The target is the anti-sigma F factor antagonist from Thermoanaerobacteraceae.

Target sequence: MGAKFSKKDSTLVVKIEGELDHHEAERVKRAIDEEYEKKSCKNMIFELKNLTFMDSSGIGVIIGRYKKVKNNGGKVAIVNANQHLKKVIEVSGLLRIIKCYNSLEEAIKDM

Starting antibody Fv, numbered sequentially along each chain: VH: EVQLQQSGPELVKPGASVKISCKASGYDSDDHQMNWMKQSPEKSLEWIGEILIFLDKTTDNQKFKAKATLTVDKSSSTAYMQLKSLTSEDSAVYYCARDSLDYWGQGTSVTVSS VL: DIVLTQSPASLAVSLGQRATISCRASESVKSGNSDRLQWYQQKPGQPPKVLIYAASKLFSGVPARFSGSGSGTDFSLNIHPVEEDDIAMYFCQQYKKRPVTFGGGTKLEIK

Computed backbone of the complex, before any changes:
Amino acid sequence: MGAKFSKKDSTLVVKIEGELDHHEAERVKRAIDEEYEKKSCKNMIFELKNLTFMDSSGIGVIIGRYKKVKNNGGKVAIVNANQHLKKVIEVSGLLRIIKCYNSLEEAIKDM
Amino acid sequence: EVQLQQSGPELVKPGASVKISCKASGYDSDDHQMNWMKQSPEKSLEWIGEILIFLDKTTDNQKFKAKATLTVDKSSSTAYMQLKSLTSEDSAVYYCARDSLDYWGQGTSVTVSS
Amino acid sequence: DIVLTQSPASLAVSLGQRATISCRASESVKSGNSDRLQWYQQKPGQPPKVLIYAASKLFSGVPARFSGSGSGTDFSLNIHPVEEDDIAMYFCQQYKKRPVTFGGGTKLEIK
């Protein structure tokens, strides 16, 4: 399990599958940072359709990328989180800084 | 390397307050959570609460909500826990720990004696 | 709150033999595809150290003689072969839901 990447215009789309816990968080974090820099992206979208679990380590991955992207003048969004993950995101307070969308297409329009 | 350095032992009187520090180094602490735990001699570990540092957002164990206040100073990468209205039941070792409790501080002994 | 009950409270084992420590949860700790249970070792005067996460996954740098098993509500930590360095307290901990809770601990001694 891990992250898969695609690029839409200047936006890096990060598809995270499976579980994002302490063991996975550091590896996923490094992979995202490498790809974001290599492709010279501005924005980032987390595609969470197939993410089944996320803990505080996973929240940290998202926050750290939000800080990096914002410092580069870009925007961050989350798309397609299931109901369980939506609750995790809401309780964590991430919605104070990152908007969730019901589709990749809707998020791209705001980029 | 990840290091969490806690402040030293405290000997205090009943009714007083104490503030324990936990200084993080070796990683970008702003991207992480800090947790606090209590370990008394007669009990297992108890989770006091957590603070999501970037958002300055706390989640408290209801049992400790009136006893402990969690704060953070981002500029110094230091998390704090203040314990108030101390009684002998608060005598314990207190730990900070990162995220899913993967790295722990060395512990801070608090002794409340009359 | 999820209550974790450990047994036995103390255990004496000869060098080279197997130690088995049980942890029972008051409700399932499964979330997503994994059981959200960790095992810790704590030596006198030291903080706990993670041994096992996700019930059965070995934390980085932990010797292979430690292993975890179980699912749902019933879990075990196994130490085989037991070495002198293993004299310590052992705790289980669940991270499925808040508040995070710990078992009461098991003291391991060498006969």

All structures and binding effects described here are computed, and experiments would be needed to confirm them.

The first round makes the light-chain replacement F59E in CDR-L2, which is predicted to improve binding. Phe59 rests against target His22, whereas glutamate hydrogen-bonds to both His22 and His23, suggesting that these histidines suit a carboxylate partner. His22 also gains contact with light Tyr53 and trades a hydrogen bond with heavy Asp102 for one with heavy Ser100. This variant becomes the parent sequence.

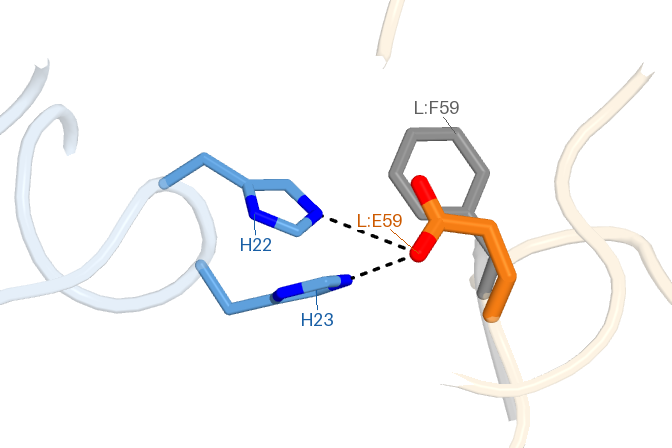
Light F59E beside target His22 and His23, with the old side chain in gray, the new one in orange and target residues in blue. Throughout, dashed lines are the polar contacts of just the one model drawn; some don't hold up in repeat predictions, and the text doesn't count them.

Heavy D28G, in CDR-H1, is predicted to be deleterious. Asp28 forms a salt bridge with target Lys67, while glycine has no lasting contact with the target. The lost charge pairing is a likely cause, and aspartate stays.

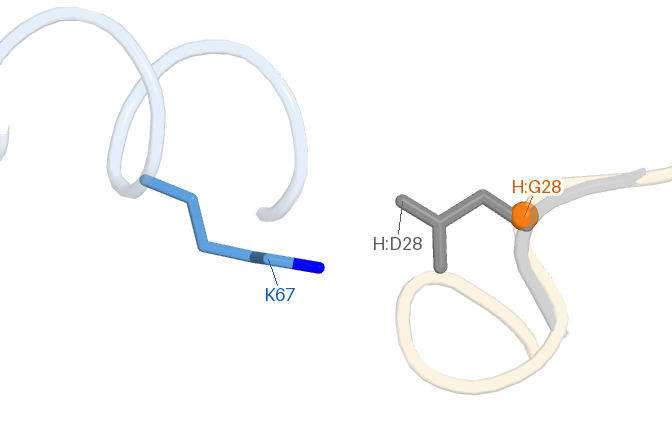
Heavy D28G, shown with target Lys67.

With heavy D102V in CDR-H3, computed binding goes down. Both residues lie against target His22, but the surroundings shift. Heavy Ser100 gains hydrogen bonds to target Asp55 and Ser57, while heavy Asp28 and Asp31 lose their salt bridges to target Lys67, which may outweigh the gain. The replacement is dropped.

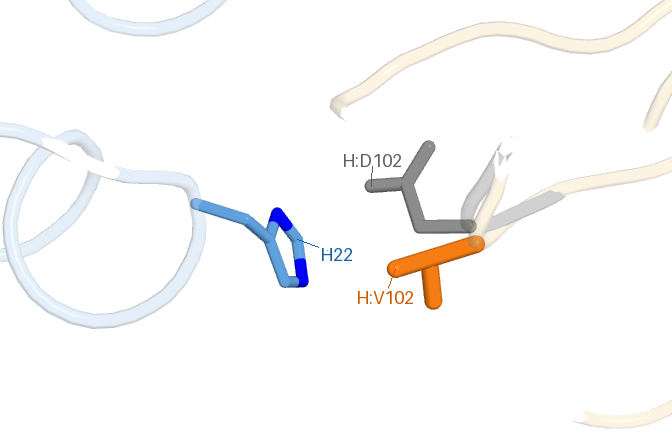
Heavy D102V, shown with target His22.

The next round combines heavy D30E and D102E and outperforms the parent sequence in silico. The longer acids keep the same partners, with Glu30 bridging to target Lys67 and Glu102 touching target His22. Heavy Ser100 moves its hydrogen bond from His22 to target Asp55. Neither replacement can be credited alone, and both are carried forward.

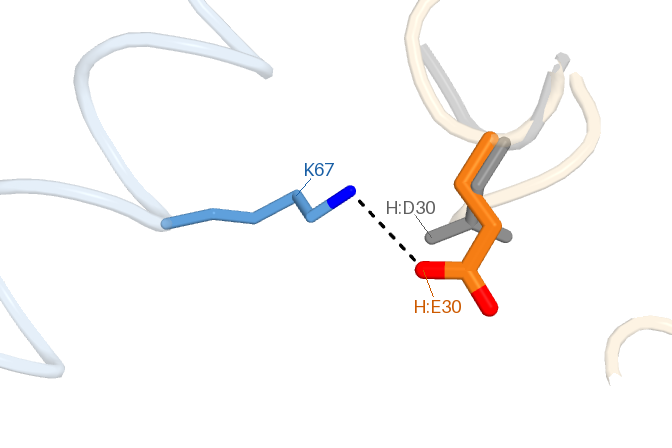
Heavy D30E, shown with target Lys67.

Heavy S100G, in CDR-H3, is predicted to impair binding. Serine hydrogen-bonds to target Asp55, whereas glycine only grazes target Ser56 and Ser57, and the bond from light Glu59 to target His22 also disappears. The hydroxyl probably helps organize this polar region, and serine is retained.

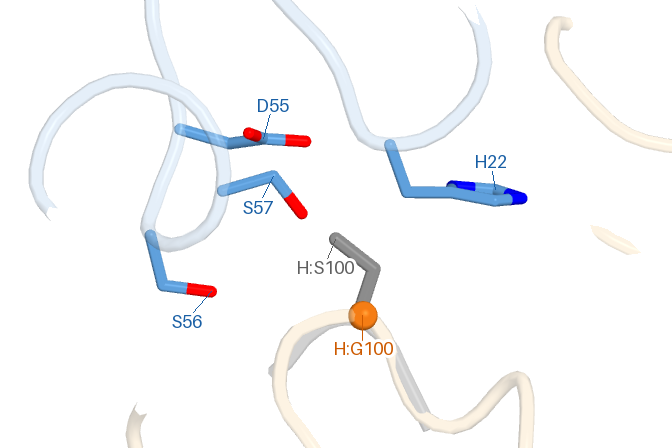
Heavy S100G among target His22, Asp55, Ser56 and Ser57.

Light E59N underperforms in silico. The glutamate's hydrogen bond to target His22 gives way to one from asparagine to His23. His22 loses contact with light Tyr53, although it gains a bond to heavy Glu102. A shorter, uncharged amide seems an incomplete substitute, so glutamate remains.

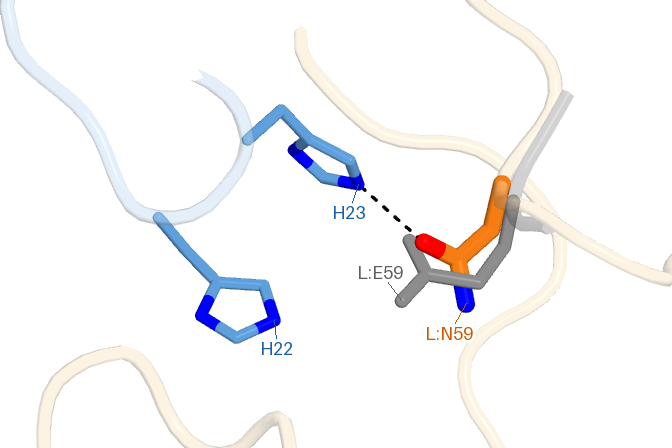
Light E59N beside target His22 and His23.

Heavy D31S, in CDR-H1, is predicted to be neutral. Aspartate touches target Gly64 and pairs with Lys67, while serine sits against target Ile63. This salt bridge appears replaceable, perhaps because neighboring acids still engage the lysine. The parent sequence is unchanged.

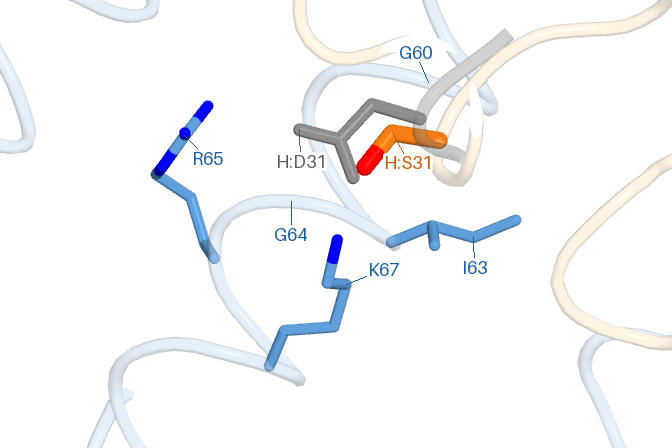
Heavy D31S with target Gly60, Ile63, Gly64, Arg65 and Lys67.

Computed binding falls with the light-chain framework replacement Y53K, which is not kept. Lysine touches target His22 and His23 just as tyrosine does, so the contacts alone do not explain the result. A flat aromatic ring may suit the histidines better than a flexible, positively charged chain.

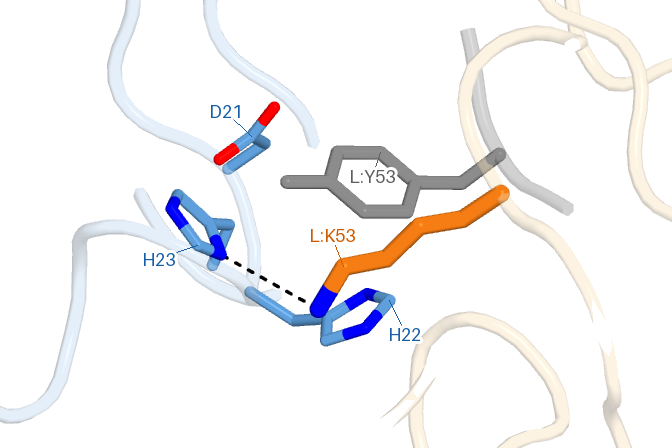
Light Y53K beside target Asp21, His22 and His23.

Heavy H32N and light Y53V together are predicted to be strongly deleterious. In CDR-H1, His32 only brushes target Lys29, whereas asparagine hydrogen-bonds to target Ser56 and meets Ile59 and Ile63. Heavy Leu52, however, loses both isoleucines, and heavy Glu30 loses its bridge to target Lys67. Light Val53 keeps the tyrosine's contact with target His22 but not His23. The cost cannot be assigned to either replacement, and both are discarded.

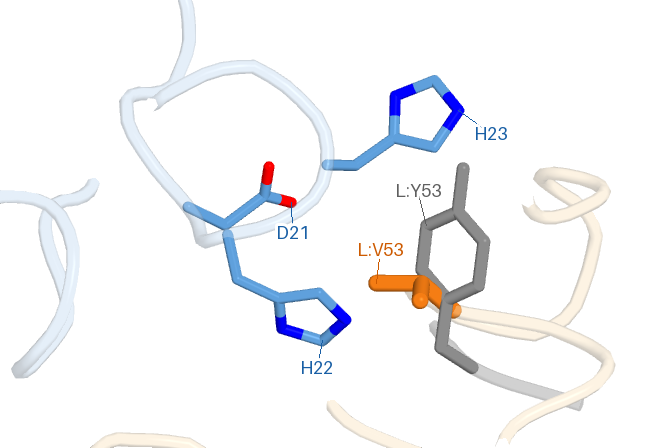
Light Y53V beside target Asp21, His22 and His23.

Heavy E102V sends computed binding sharply down and is rejected. Valine still touches target His22, but light Tyr53 no longer does, and a new salt bridge from heavy Asp28 to target Lys29 does not compensate. Valine has now fallen short of both acids, which suggests a preference for negative charge or polarity here.

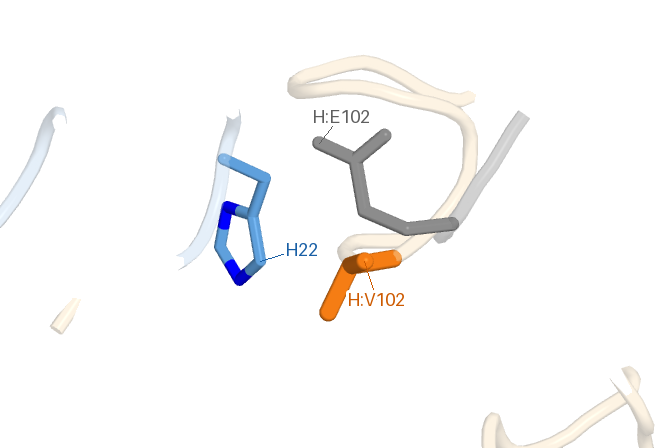
Heavy E102V, shown with target His22.

Light R36L, in CDR-L1, is predicted to impair binding. Leucine preserves the arginine's contact with target Phe53 but loses its salt bridge to target Glu19, which pairs with light Lys57 instead. Light Ser34 also replaces light Ser31 against Phe53. The loop may accommodate a bulky hydrophobic residue poorly, and arginine stays.

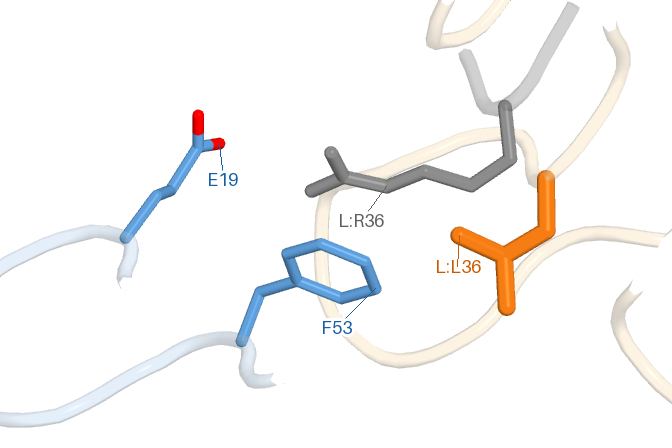
Light R36L with target Glu19 and Phe53.

The pairing of heavy F54L with light Y53L underperforms in silico. In CDR-H2, Phe54 lies against target Ile63, Tyr66, Lys67 and Ile97, and the smaller leucine no longer reaches Ile97. Light Leu53 retains contact with target His22 and His23. Loss of either aromatic ring could be responsible, and neither replacement is adopted.

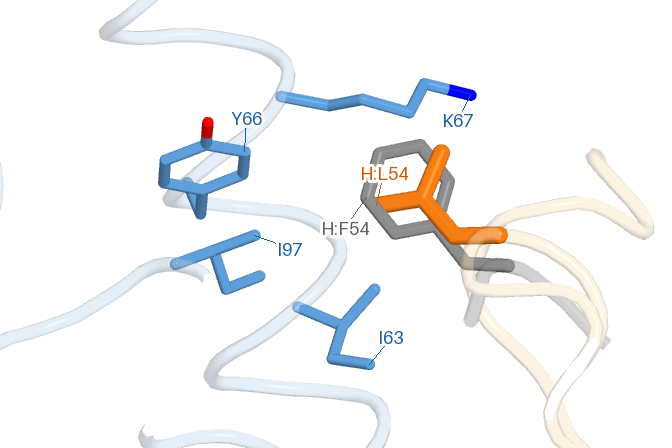
Heavy F54L among target Ile63, Tyr66, Lys67 and Ile97.

Light R36F is predicted to impair binding severely and is set aside. Phenylalanine gives up the bridge to target Glu19, keeps Phe53 and reaches target His84, while light Ser31 shifts from Phe53 to His84. As with leucine, hydrophobic bulk may disturb how the loop sits, despite the added contacts.

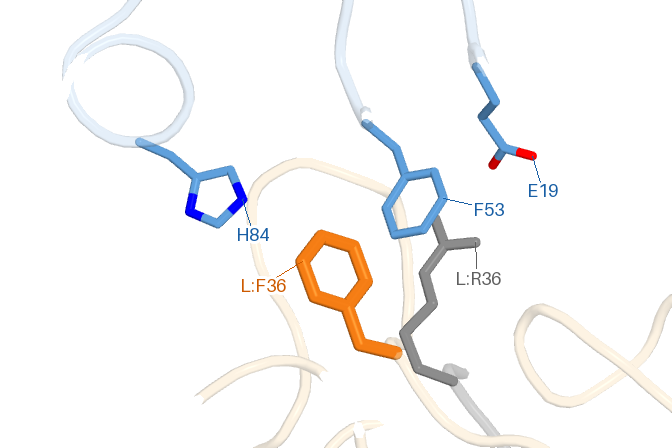
Light R36F with target Glu19, Phe53 and His84.

Light Y95V, in CDR-L3, leaves computed binding about level. The tyrosine's contact with target Phe53 vanishes and valine finds no stable partner, while heavy Asp99 gains a hydrogen bond to target Ser56. The ring either contributes little or its loss is offset. The parent sequence keeps tyrosine.

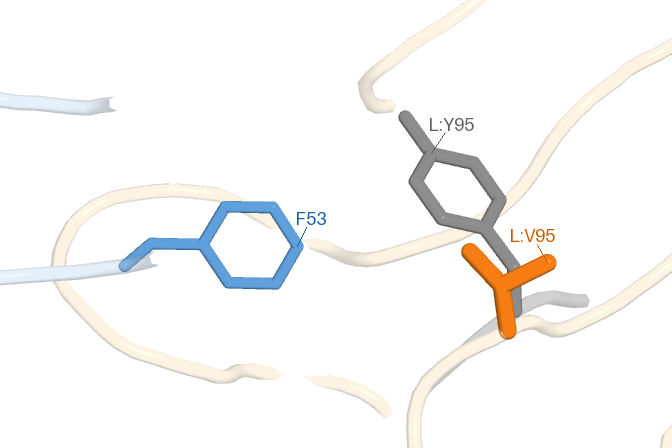
Light Y95V, shown with target Phe53.

Light R36A is predicted to be neutral and is not carried forward. Alanine loses the contacts with target Glu19 and Phe53, but light Lys57 and Ser34 respectively take them up. Arginine's salt bridge thus seems dispensable, and the leucine and phenylalanine penalties more plausibly reflect what those side chains introduce.

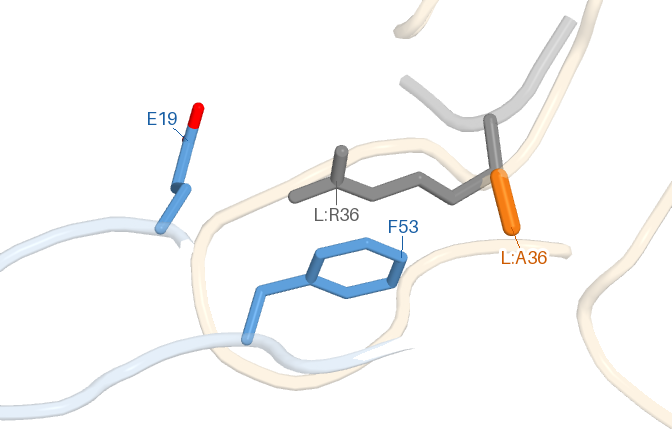
Light R36A with target Glu19 and Phe53.

Heavy D99E, in CDR-H3, underperforms by a wide margin in silico. Glutamate keeps the backbone hydrogen bond to target Ser56 and adds a hydrogen bond and close contact with Ser57. These gains do not account for the outcome, although the longer side chain may crowd the site. Aspartate is retained.

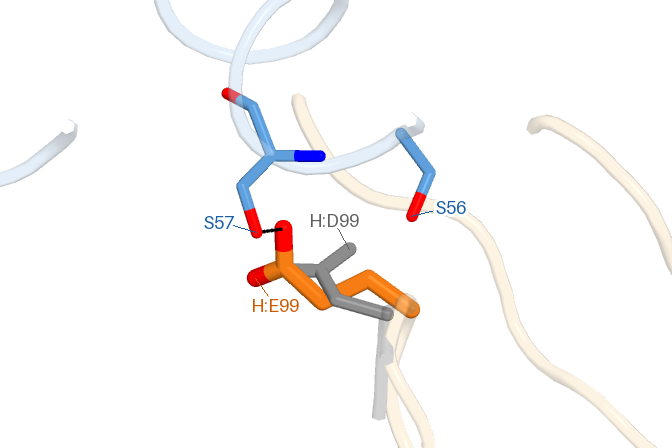
Heavy D99E beside target Ser56 and Ser57.

When heavy E30D is combined with light E59H, computed binding goes down. Heavy Asp30 maintains the bridge to target Lys67, whereas light His59 loses the hydrogen bond to target His22 and leans on His23. The resemblance to E59N points toward the light-chain change, but this round does not isolate it. Both glutamates stay.

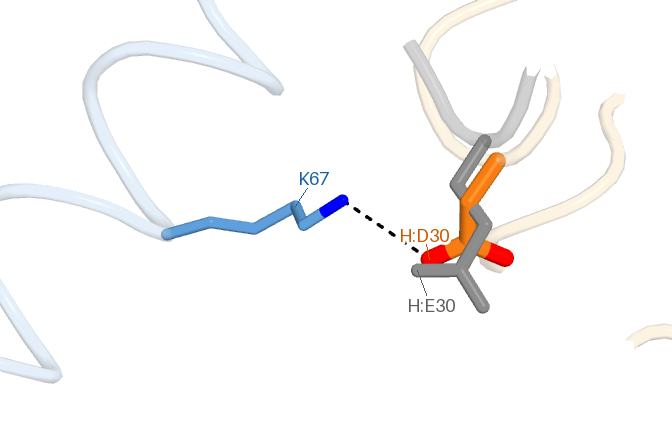
Heavy E30D, shown with target Lys67.

Heavy T58I, in CDR-H2, is predicted to be beneficial and enters the parent sequence. Neither residue makes persistent contact with the target, so the effect is presumably indirect. Heavy Leu55 gains target Ile63 and Leu94, and heavy Asp99 gains a hydrogen bond to target Ser56. Meanwhile, heavy Leu52 leaves target Ile59 and Ile63, and heavy Lys57 leaves target Ser92. The loop may settle more favorably on this hydrophobic surface.

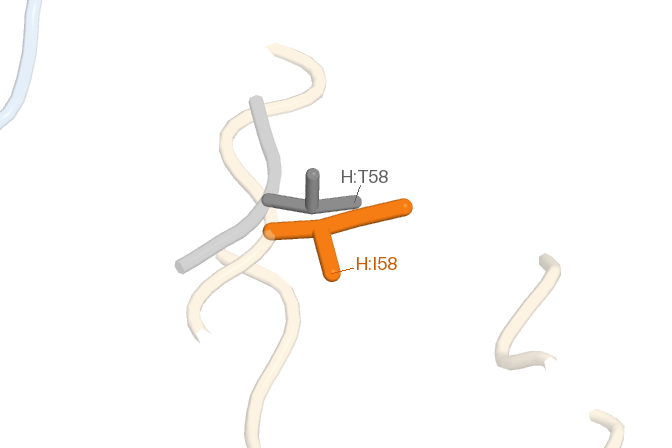
Heavy T58I, with no target residue near enough to be drawn.

The best design overall carries heavy D30E, T58I and D102E with light F59E. Its predicted binding is far better than that of the starting antibody, and its interface is modelled with confidence.

Final sequence: VH: EVQLQQSGPELVKPGASVKISCKASGYDSEDHQMNWMKQSPEKSLEWIGEILIFLDKITDNQKFKAKATLTVDKSSSTAYMQLKSLTSEDSAVYYCARDSLEYWGQGTSVTVSS VL: DIVLTQSPASLAVSLGQRATISCRASESVKSGNSDRLQWYQQKPGQPPKVLIYAASKLESGVPARFSGSGSGTDFSLNIHPVEEDDIAMYFCQQYKKRPVTFGGGTKLEIK

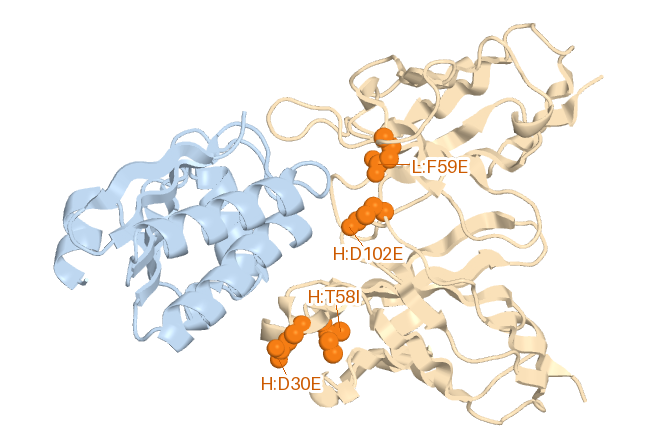
The whole final complex, with the target in pale blue, the binder in pale orange and side chains that differ from the start as orange spheres.

The predictions favor a binder that matches several distinct patches. Around target His22 and His23, they prefer glutamate at light 59, tyrosine at light 53 and an acid at heavy 102. Near target Lys67, they favor an acidic CDR-H1. Heavy Glu30 and Asp31 make the final salt bridges, although serine is tolerated at 31, and Asp28 is preferred to glycine even though its bridge is absent from the final model. The hydrophobic surface of target Ile63, Tyr66, Leu94 and Ile97 is covered by heavy Phe54 and Leu55, apparently helped by heavy Ile58. Beside target Asp55, Ser56 and Ser57, the short polar side chains of heavy Asp99 and Ser100 fare best among those tried.

The same predictions argue against valine at heavy 102, a longer acid at heavy 99, glycine at heavy 100, asparagine at light 59, lysine at light 53 and large hydrophobic residues at light 36. The light-chain contacts with target Phe53 appear more forgiving of smaller side chains, since either alanine at 36 or valine at 95 leaves computed binding about the same.